Side-chain swaps in an antibody Fv against a DUF4357 domain-containing protein

An aspartate in a short loop, approached by both antibody chains, marked the site on the target, a DUF4357 domain-containing protein from Alphaproteobacteria. Every structure and binding outcome here was a prediction, with no experimental measurement behind it.

Target sequence: MSENDWFVMRPQKAQAYGRPVGDGFLVRKGSTAMREGSPRVKRDREERDRLVRQGVLVPDTDPDLYRFSRDHLFGSSSVAGGIVKDGNCSGPQSWRRPTDRKTIKEVFR

Starting Fv: VH: EVQLVESGGGLVQPDGSLRLSCAVSGYTFSGGDRLNWIRQTPGKGLEWVASVSGDGLTFYNPSVKGRITISRDGSKNTFYLQMNSLRAEDTAVYYCAKSHFSPSEGRRYVWGQGTLVTVSS VL: DIQLTQSPSSLSASVGDRVTITCRASKSVSLLSVNLLNWYQQKPGRAPKLLIYAASNLASGVPSRFSGSGSGTDFTLTISSLQPEDFATYYCQQLLSLHRTFGQGTKVEIK

This is the structural model for those sequences.
Amino acid sequence: MSENDWFVMRPQKAQAYGRPVGDGFLVRKGSTAMREGSPRVKRDREERDRLVRQGVLVPDTDPDLYRFSRDHLFGSSSVAGGIVKDGNCSGPQSWRRPTDRKTIKEVFR
Amino acid sequence: EVQLVESGGGLVQPDGSLRLSCAVSGYTFSGGDRLNWIRQTPGKGLEWVASVSGDGLTFYNPSVKGRITISRDGSKNTFYLQMNSLRAEDTAVYYCAKSHFSPSEGRRYVWGQGTLVTVSS
Amino acid sequence: DIQLTQSPSSLSASVGDRVTITCRASKSVSLLSVNLLNWYQQKPGRAPKLLIYAASNLASGVPSRFSGSGSGTDFTLTISSLQPEDFATYYCQQLLSLHRTFGQGTKVEIK
């Protein structure tokens, strides 16, 4: 396991940092997420909107973004990535390690 | 209601093989979910064996890696634990447990009843 | 691997007692602001039940007499007023590493 590896996604203006852990996928405080990604089905926004209501996601100084007000543990990199890009996400193929650009899928194969 | 039912346990000889199944009902497994296999030696503690996440990543305890494989029946709600080269120390009750994480409900765990695997000559 | 050591291994207590169980990790199970440690209750012949996740969050349906605290390497499960149904074995589990490990358990018995 590459246990100390952080992975990054940069969809559009957003930039988020996350790391696989035994209990899921941890996204770092200060990561940003798109308020509006590419058009998609509304059902994916129910979890995003819940996070906003709970204050996990707050408005960023950039009006196009939300910001993580605290570290947040997601069940998977796909759920996290979907929130970050405001769209469908294959987390294992989307989050990349900055040092060598490998995806989660490539690192954990 | 979510239910997990393990099956496939039984008596097996050393170096034998066995495939355990976990059938998940009342729920469709999704990207926020994680299916775990956890075993418990009779009269002793708990040991995590393997997991698969809803996005398809698999994880193994180093003590079983290379001998044990977790898998899922396509996109269906049946999960397997293939165990090869079995040893006496693999004797345990094997549980499957479904977990997911939600901000409003936190980490949820639903456990099956367990299935006993006995490795004996 | 991150080893978890629970103390005590067993204890006897009366209904109404305050019970404290500790879990010590061989290295930190905190990552950023999140403590990746769970507590479980197990009764004989039954599967374990989640009580506490992320060190201090009460799982759904768990009575408020259960609480968790701690960070880093030192964690505590507290039962504020022991009830007859609380006589069981309690386990901690770390989930920082992908190789999740459990403590050896603490058996709580009727005095």
């Amino acid at each position: 396991m590459s246990e100390n590896d952080w992975f990054v996604m940069r969809p559009q203006k957003a930039q988020a940092y996350g790391r696989p852990v035994g209990d899921g996928f941890l996204v770092r405080k200060g990561s940003t997420a798109m308020r509006e990604g590419s058009p998609r089905v509304k059902r994916d926004r129910e979890e995003r909107d819940r996070l906003v209501r709970q204050g996990v996601l707050v408005p960023d100084t950039d009006p196009d973004l939300y910001r993580f007000s605290r570290d947040h543990l997601f069940g998977s990199s796909s759920v996290a990535g979907g929130i970050v890009k405001d769209g469908n996400c294959s987390g294992p193929q989307s989050w990349r390690r900055p040092t060598d650009r490998k995806t989660i899928k490539e690192v954990f194969r | 209601e979510v239910q997990l039912v393990e099956s496939g346990g039984g008596l097996v000889q050393p170096d034998g093989s066995l495939r355990l199944s976990c059938a998940v009902s009342g729920y469709t497994f999704s990207g926020g979910d994680r299916l775990n296999w956890i075993r418990q030696t009779p009269g002793k503690g708990l040991e995590w064996v393997a997991s698969v996440s809803g996005d398809g990543l698999t994880f193994y305890n180093p003590s079983v890696k290379g001998r044990i494989t977790i898998s899922r029946d396509g996109s269906k709600n049946t999960f397997y634990l293939q165990m090869n080269s079995l040893r006496a120390e693999d004797t345990a009750v094997y549980y499957c447990a479904k977990s997911h994480f939600s901000p409003s409900e936190g980490r949820r765990y639903v456990w099956g009843q367990g299935t006993l695997v006995t490795v004996s000559s | 691997d991150i080893q978890l050591t629970q103390s005590p291994s067993s204890l006897s207590a009366s209904v109404g007692d305050r019970v404290t169980i500790t879990c010590r990790a061989s290295k930190s199970v905190s990552l950023l602001s999140v403590n990746l440690l769970n507590w479980y209750q197990q009764k004989p012949g039954r599967a374990p039940k989640l009580l506490i996740y992320a060190a201090s969050n009460l799982a759904s349906g768990v009575p408020s007499r259960f609480s968790g605290s701690g960070s880093g390497t030192d964690f505590t499960l507290t039962i504020s007023s022991l009830q007859p149904e609380d006589f069981a074995t309690y386990y901690c589990q770390q989930l920082l590493s992908l190789h999740r490990t459990f403590g050896q358990g603490t058996k709580v018995e009727i005095k």

Binder residues carry the prefix HC (heavy chain) or LC (light chain), and unprefixed residues belong to the target. Numbering is sequential along each chain and follows no antibody scheme. The aspartate, Asp23, initially met HC Arg34, HC Arg107 and LC Leu95. Each mutant was made from the baseline, the best design so far, and compared with it.

1. The first mutant changed LC leucine 98 to isoleucine in CDR-L3, where the leucine rested against Val21 and Phe108. It was predicted to bind about as strongly as the baseline, which stayed in place. Isoleucine kept Phe108 but lost Val21, and HC Leu57 lost Ile104. A similar hydrocarbon side chain apparently served about equally well.

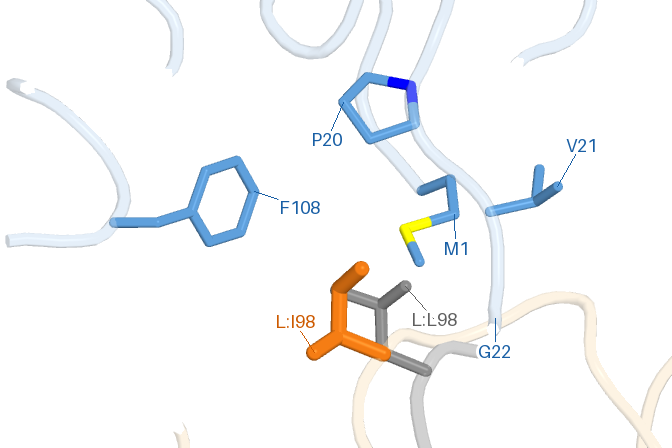
LC leucine 98 to isoleucine, with the old side chain gray, the new one orange, and target Met1, Pro20, Val21, Gly22 and Phe108 blue. Throughout, dashed lines are the polar contacts of just the one model drawn; the text counts only contacts that most of the models share.

2. In CDR-L1, the swap was LC serine 33 to threonine. The serine hydrogen-bonded to Asp71 through both backbone and side chain. The computed outcome was positive for binding, and the mutant became the baseline. Threonine made the same bonds, while HC Leu57 lost Ile104, so the contacts did not explain the gain. Threonine's branching may have steadied the loop.

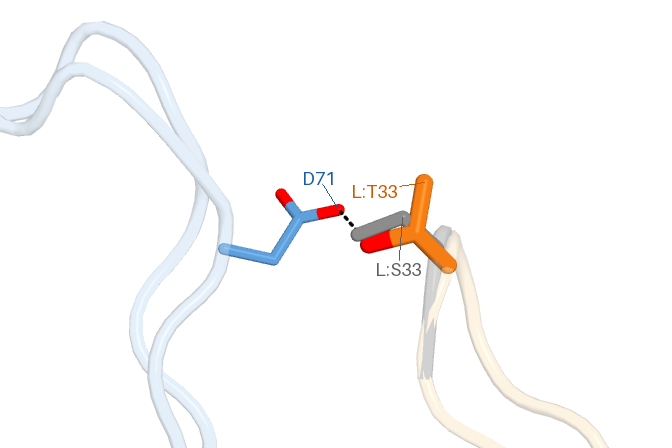
LC serine 33 to threonine beside target Asp71.

3. This mutant changed HC glycine 31 to leucine in CDR-H1, where the glycine backbone hydrogen-bonded to Ser76. Relative to the baseline, the swap strengthened the modelled association and was carried forward. Leucine kept that bond and reached Arg43 and Ser78, while HC Asp55 gained a bond to the Ser78 backbone. The added side chain probably covered surface that glycine had left open.

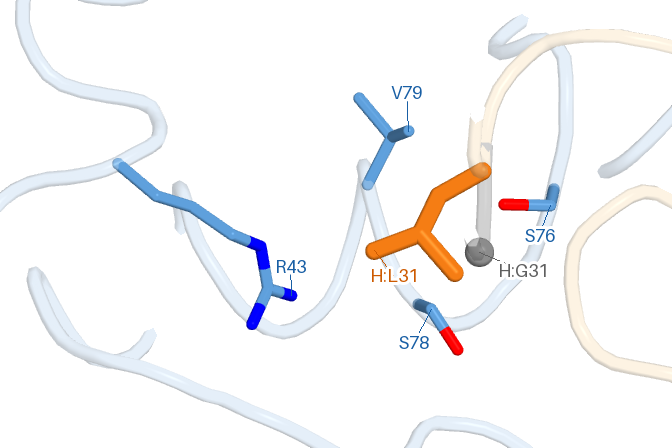
HC glycine 31 to leucine with target Arg43, Ser76, Ser78 and Val79.

4. Next came LC leucine 32 to isoleucine. This CDR-L1 leucine lay against Trp6, Leu26, Arg28 and Asp71. The swap greatly decreased predicted affinity and was dropped. Isoleucine touched only Asp71, LC Thr33 lost its bonds to that residue, and LC Leu31 left Arg19. New heavy-chain contacts, including a salt bridge from HC Arg34 to Asp23, did not compensate. Branching nearer the backbone probably unseated the loop.

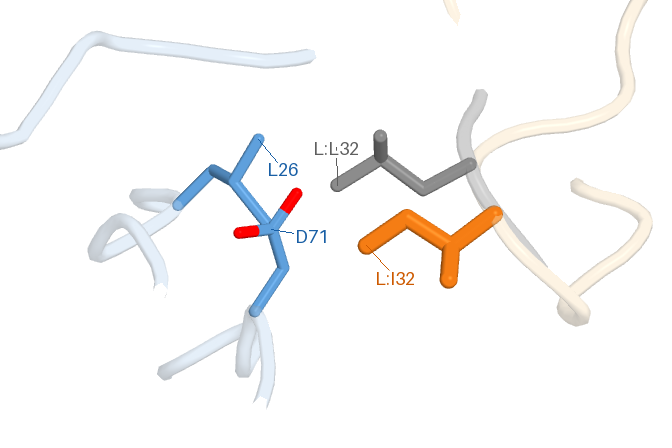
LC leucine 32 to isoleucine near target Leu26 and Asp71, with the old binder laid onto the new pose.

5. LC leucine 98 to isoleucine was tried on the updated baseline, where the leucine touched Glu3, Val21 and Phe108. The model expected essentially unaltered binding, and leucine stayed. Isoleucine met Pro20, Val21 and Phe108, suggesting that this hydrophobic patch accepted either shape.

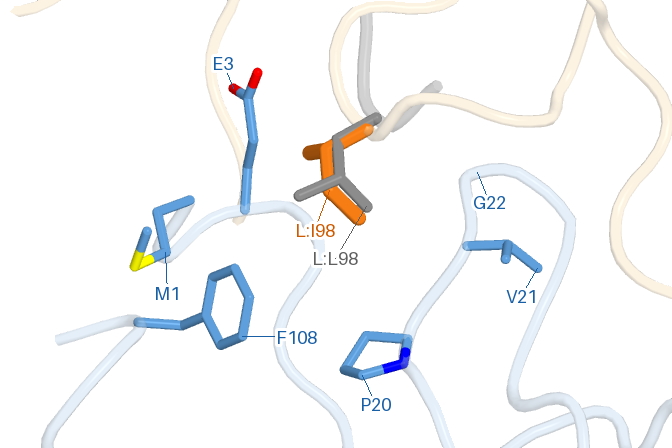
LC leucine 98 to isoleucine among target Glu3, Pro20, Val21 and Phe108.

6. This swap took LC leucine 31 to glutamate in CDR-L1, where the leucine leaned on Arg19 and Leu26. Per the model, it probably lowered affinity sharply, and the baseline stood. No reliable bound arrangement emerged, so new contacts could not be read. Despite the nearby arginine, the position may have needed nonpolar packing more than an opposite charge.

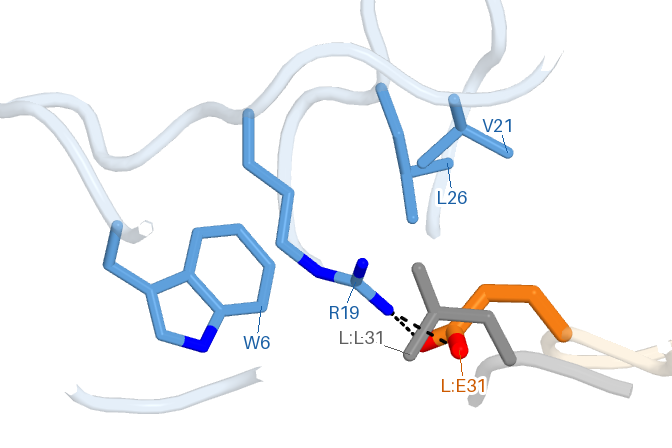
LC leucine 31 to glutamate with target Trp6, Arg19, Val21 and Leu26.

7. In CDR-H2, the swap was HC leucine 57 to phenylalanine. The leucine sat against Pro92 and Ile104. The mutant was predicted to bind less strongly than the baseline and was set aside. The ring kept both partners and added Lys105 and Phe108, but HC Arg107 and LC Leu95 lost hydrogen bonds to the Asp23 backbone. Accommodating the bulk may have shifted the binder at that loop's expense.

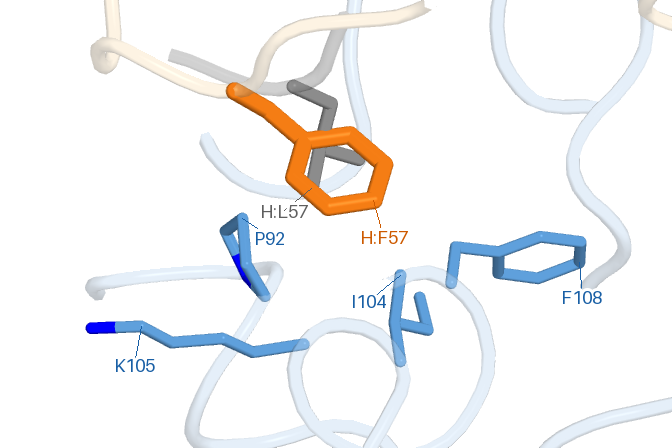
HC leucine 57 to phenylalanine beside target Pro92, Ile104, Lys105 and Phe108.

8. Another mutant changed HC leucine 57 to tyrosine, again replacing the contact with Pro92 and Ile104. The computed outcome was strongly negative for binding, so leucine remained. Tyrosine only grazed Pro92, Ile104 and Phe108, although HC Arg34 and HC Phe101 gained contacts elsewhere. An aromatic ring seemed a poor fit here, and a hydroxyl facing nonpolar surface probably added to the cost.

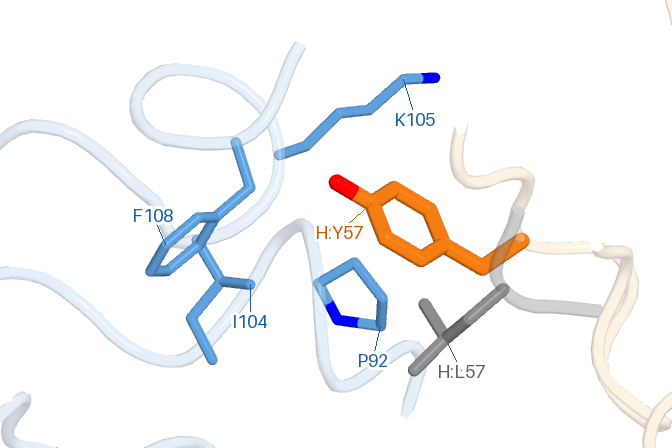
HC leucine 57 to tyrosine near target Pro92, Ile104, Lys105 and Phe108, with the old binder superimposed on the new pose.

9. Also in CDR-H2 came HC aspartate 55 to arginine. The aspartate hydrogen-bonded to Ser77 and Ser78, including the latter's backbone, and nestled against Ser78 and Pro92. The swap greatly weakened the modelled association and was discarded. Arginine bonded to Ser78 and the Cys89 backbone but gave up the other contacts, and HC Leu31 lost Arg43. A short carboxylate likely suited these serines at the start of a helix, where backbone amides favor negative charge.

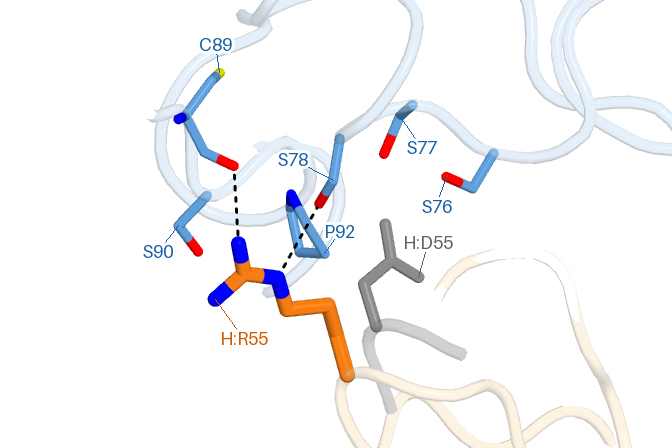
HC aspartate 55 to arginine with target Ser77, Ser78, Cys89 and Pro92.

10. This mutant changed LC leucine 98 to glycine, at the position touching Glu3, Val21 and Phe108. Predicted affinity decreased, and the baseline was kept. Glycine made no lasting contact, and LC Leu95 and LC Leu96 lost backbone bonds to Asp23 and Gly22, respectively. Lost packing and added flexibility probably loosened CDR-L3 in a way isoleucine had not.

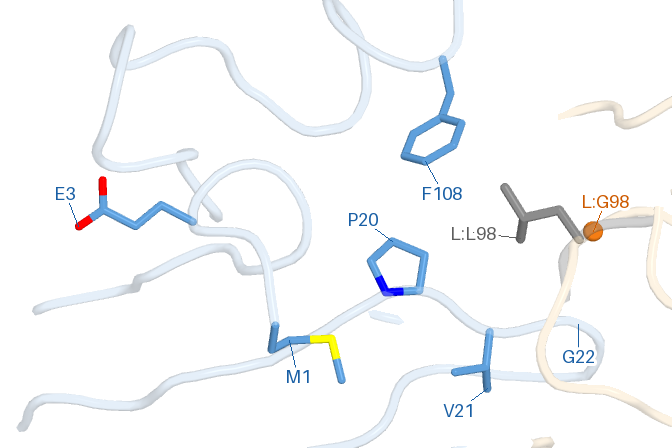
LC leucine 98 to glycine near target Glu3, Val21, Gly22 and Phe108.

11. The next swap was HC phenylalanine 59 to aspartate in CDR-H2, where the ring touched Phe108. The model expected about the same binding, and the baseline stood. Aspartate found no stable partner, HC Arg34 lost its bond to the Gly22 backbone, and LC Leu95 settled against Gly22. The ring's contact apparently mattered little, or the rearrangement offset its loss.

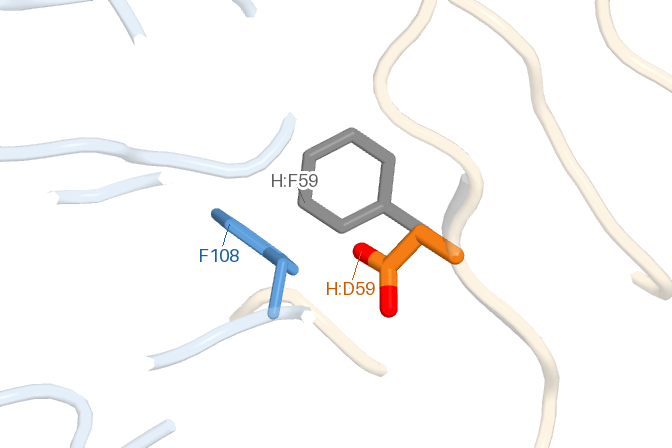
HC phenylalanine 59 to aspartate beside target Phe108.

12. In CDR-H1, the swap was HC arginine 34 to asparagine. The arginine hydrogen-bonded to the Gly22 backbone. Per the model, the swap probably boosted affinity, and the mutant became the baseline. Asparagine lay against Asp23 and bonded to the Gly75 backbone. HC Asn36 gained a bond to Asp23, and the HC Pro103 backbone one to Gln54, although losses included the salt bridge from HC Arg107 to Asp23. The smaller side chain may have let neighboring polar groups fit more closely.

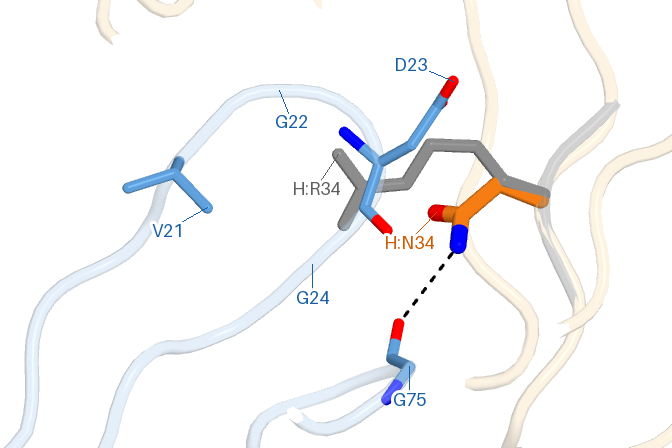
HC arginine 34 to asparagine with target Gly22, Asp23 and Gly75.

13. This mutant changed LC leucine 31 to tryptophan, where the leucine now touched Trp6, Arg19 and Leu26. It was predicted to bind far less strongly than the baseline and was dropped. Tryptophan kept the same partners, and HC Pro103 lost its bond to Gln54, which hardly explained so large an effect. Together with the glutamate result, this suggested a need for both modest size and nonpolar character.

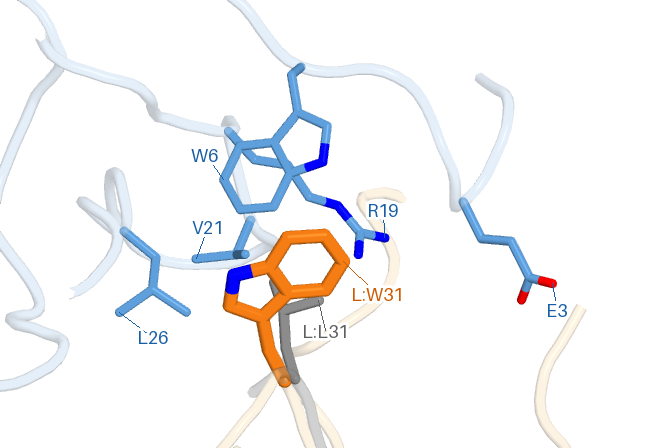
LC leucine 31 to tryptophan among target Trp6, Arg19 and Leu26.

14. Next came LC threonine 33 to isoleucine. The threonine bonded to Asp71 through backbone and side chain. The computed outcome was strongly negative, and threonine stayed. Isoleucine held no consistent contact, while HC Asn34 and HC Asn36 lost their bonds to Gly75 and Asp23, respectively. Since isoleucine is also branched, the hydroxyl shared by serine and threonine was the likely anchor.

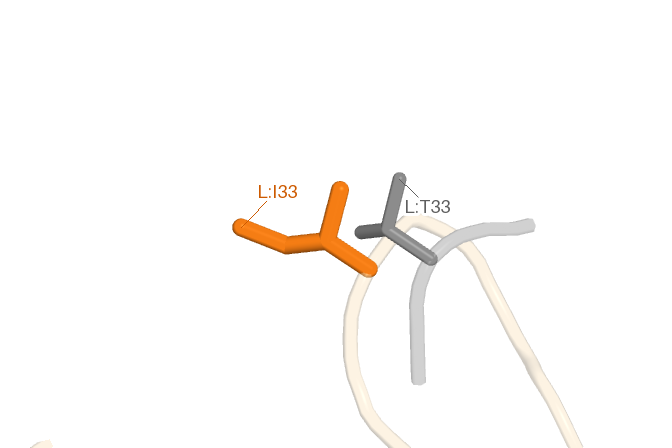
LC threonine 33 to isoleucine, with the old binder laid onto the new pose and no target residue near enough to draw.

15. In CDR-H3, the swap was HC proline 103 to tyrosine. The proline rested on Glu47, Arg50 and Leu51, and its backbone bonded to Gln54. The modelled association was little altered, so the baseline stood. Tyrosine touched Leu51, Gln54, Val56 and His72 and hydrogen-bonded to Arg70, apparently trading one set of contacts for another of similar worth.

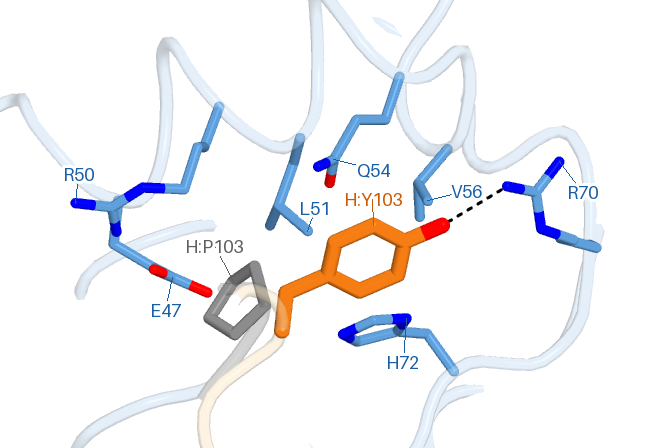
HC proline 103 to tyrosine with target Glu47, Arg50, Leu51, Gln54, Val56, Arg70 and His72.

The best design was mutant 12, predicted to bind far better than the start. It combined LC serine 33 to threonine, HC glycine 31 to leucine and HC arginine 34 to asparagine.

Final Fv: VH: EVQLVESGGGLVQPDGSLRLSCAVSGYTFSLGDNLNWIRQTPGKGLEWVASVSGDGLTFYNPSVKGRITISRDGSKNTFYLQMNSLRAEDTAVYYCAKSHFSPSEGRRYVWGQGTLVTVSS VL: DIQLTQSPSSLSASVGDRVTITCRASKSVSLLTVNLLNWYQQKPGRAPKLLIYAASNLASGVPSRFSGSGSGTDFTLTISSLQPEDFATYYCQQLLSLHRTFGQGTKVEIK

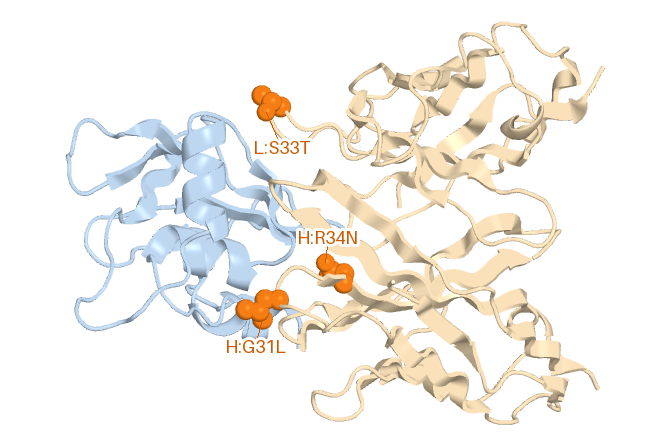
The whole final complex, with the target pale blue, the binder pale orange and the side chains that differ from the start as orange spheres.

The predictions favored compact polar side chains at the hydrogen-bonding positions: LC Thr33 facing Asp71, HC Asn34 by Asp23 and Gly75, and HC Asp55 at Ser77 and Ser78. For packing they favored leucines, with HC Leu31 against Ser78, HC Leu57 on Pro92 and Ile104, and LC Leu31 and LC Leu32 around Trp6. LC position 98 accepted leucine or isoleucine beside Phe108, and HC positions 59 and 103 each tolerated the one alternative tried.

They disfavored aromatic rings at HC 57, arginine at HC 55, negative charge or great bulk at LC 31, isoleucine's branching at LC 32, loss of the hydroxyl at LC 33 and removal of the side chain at LC 98.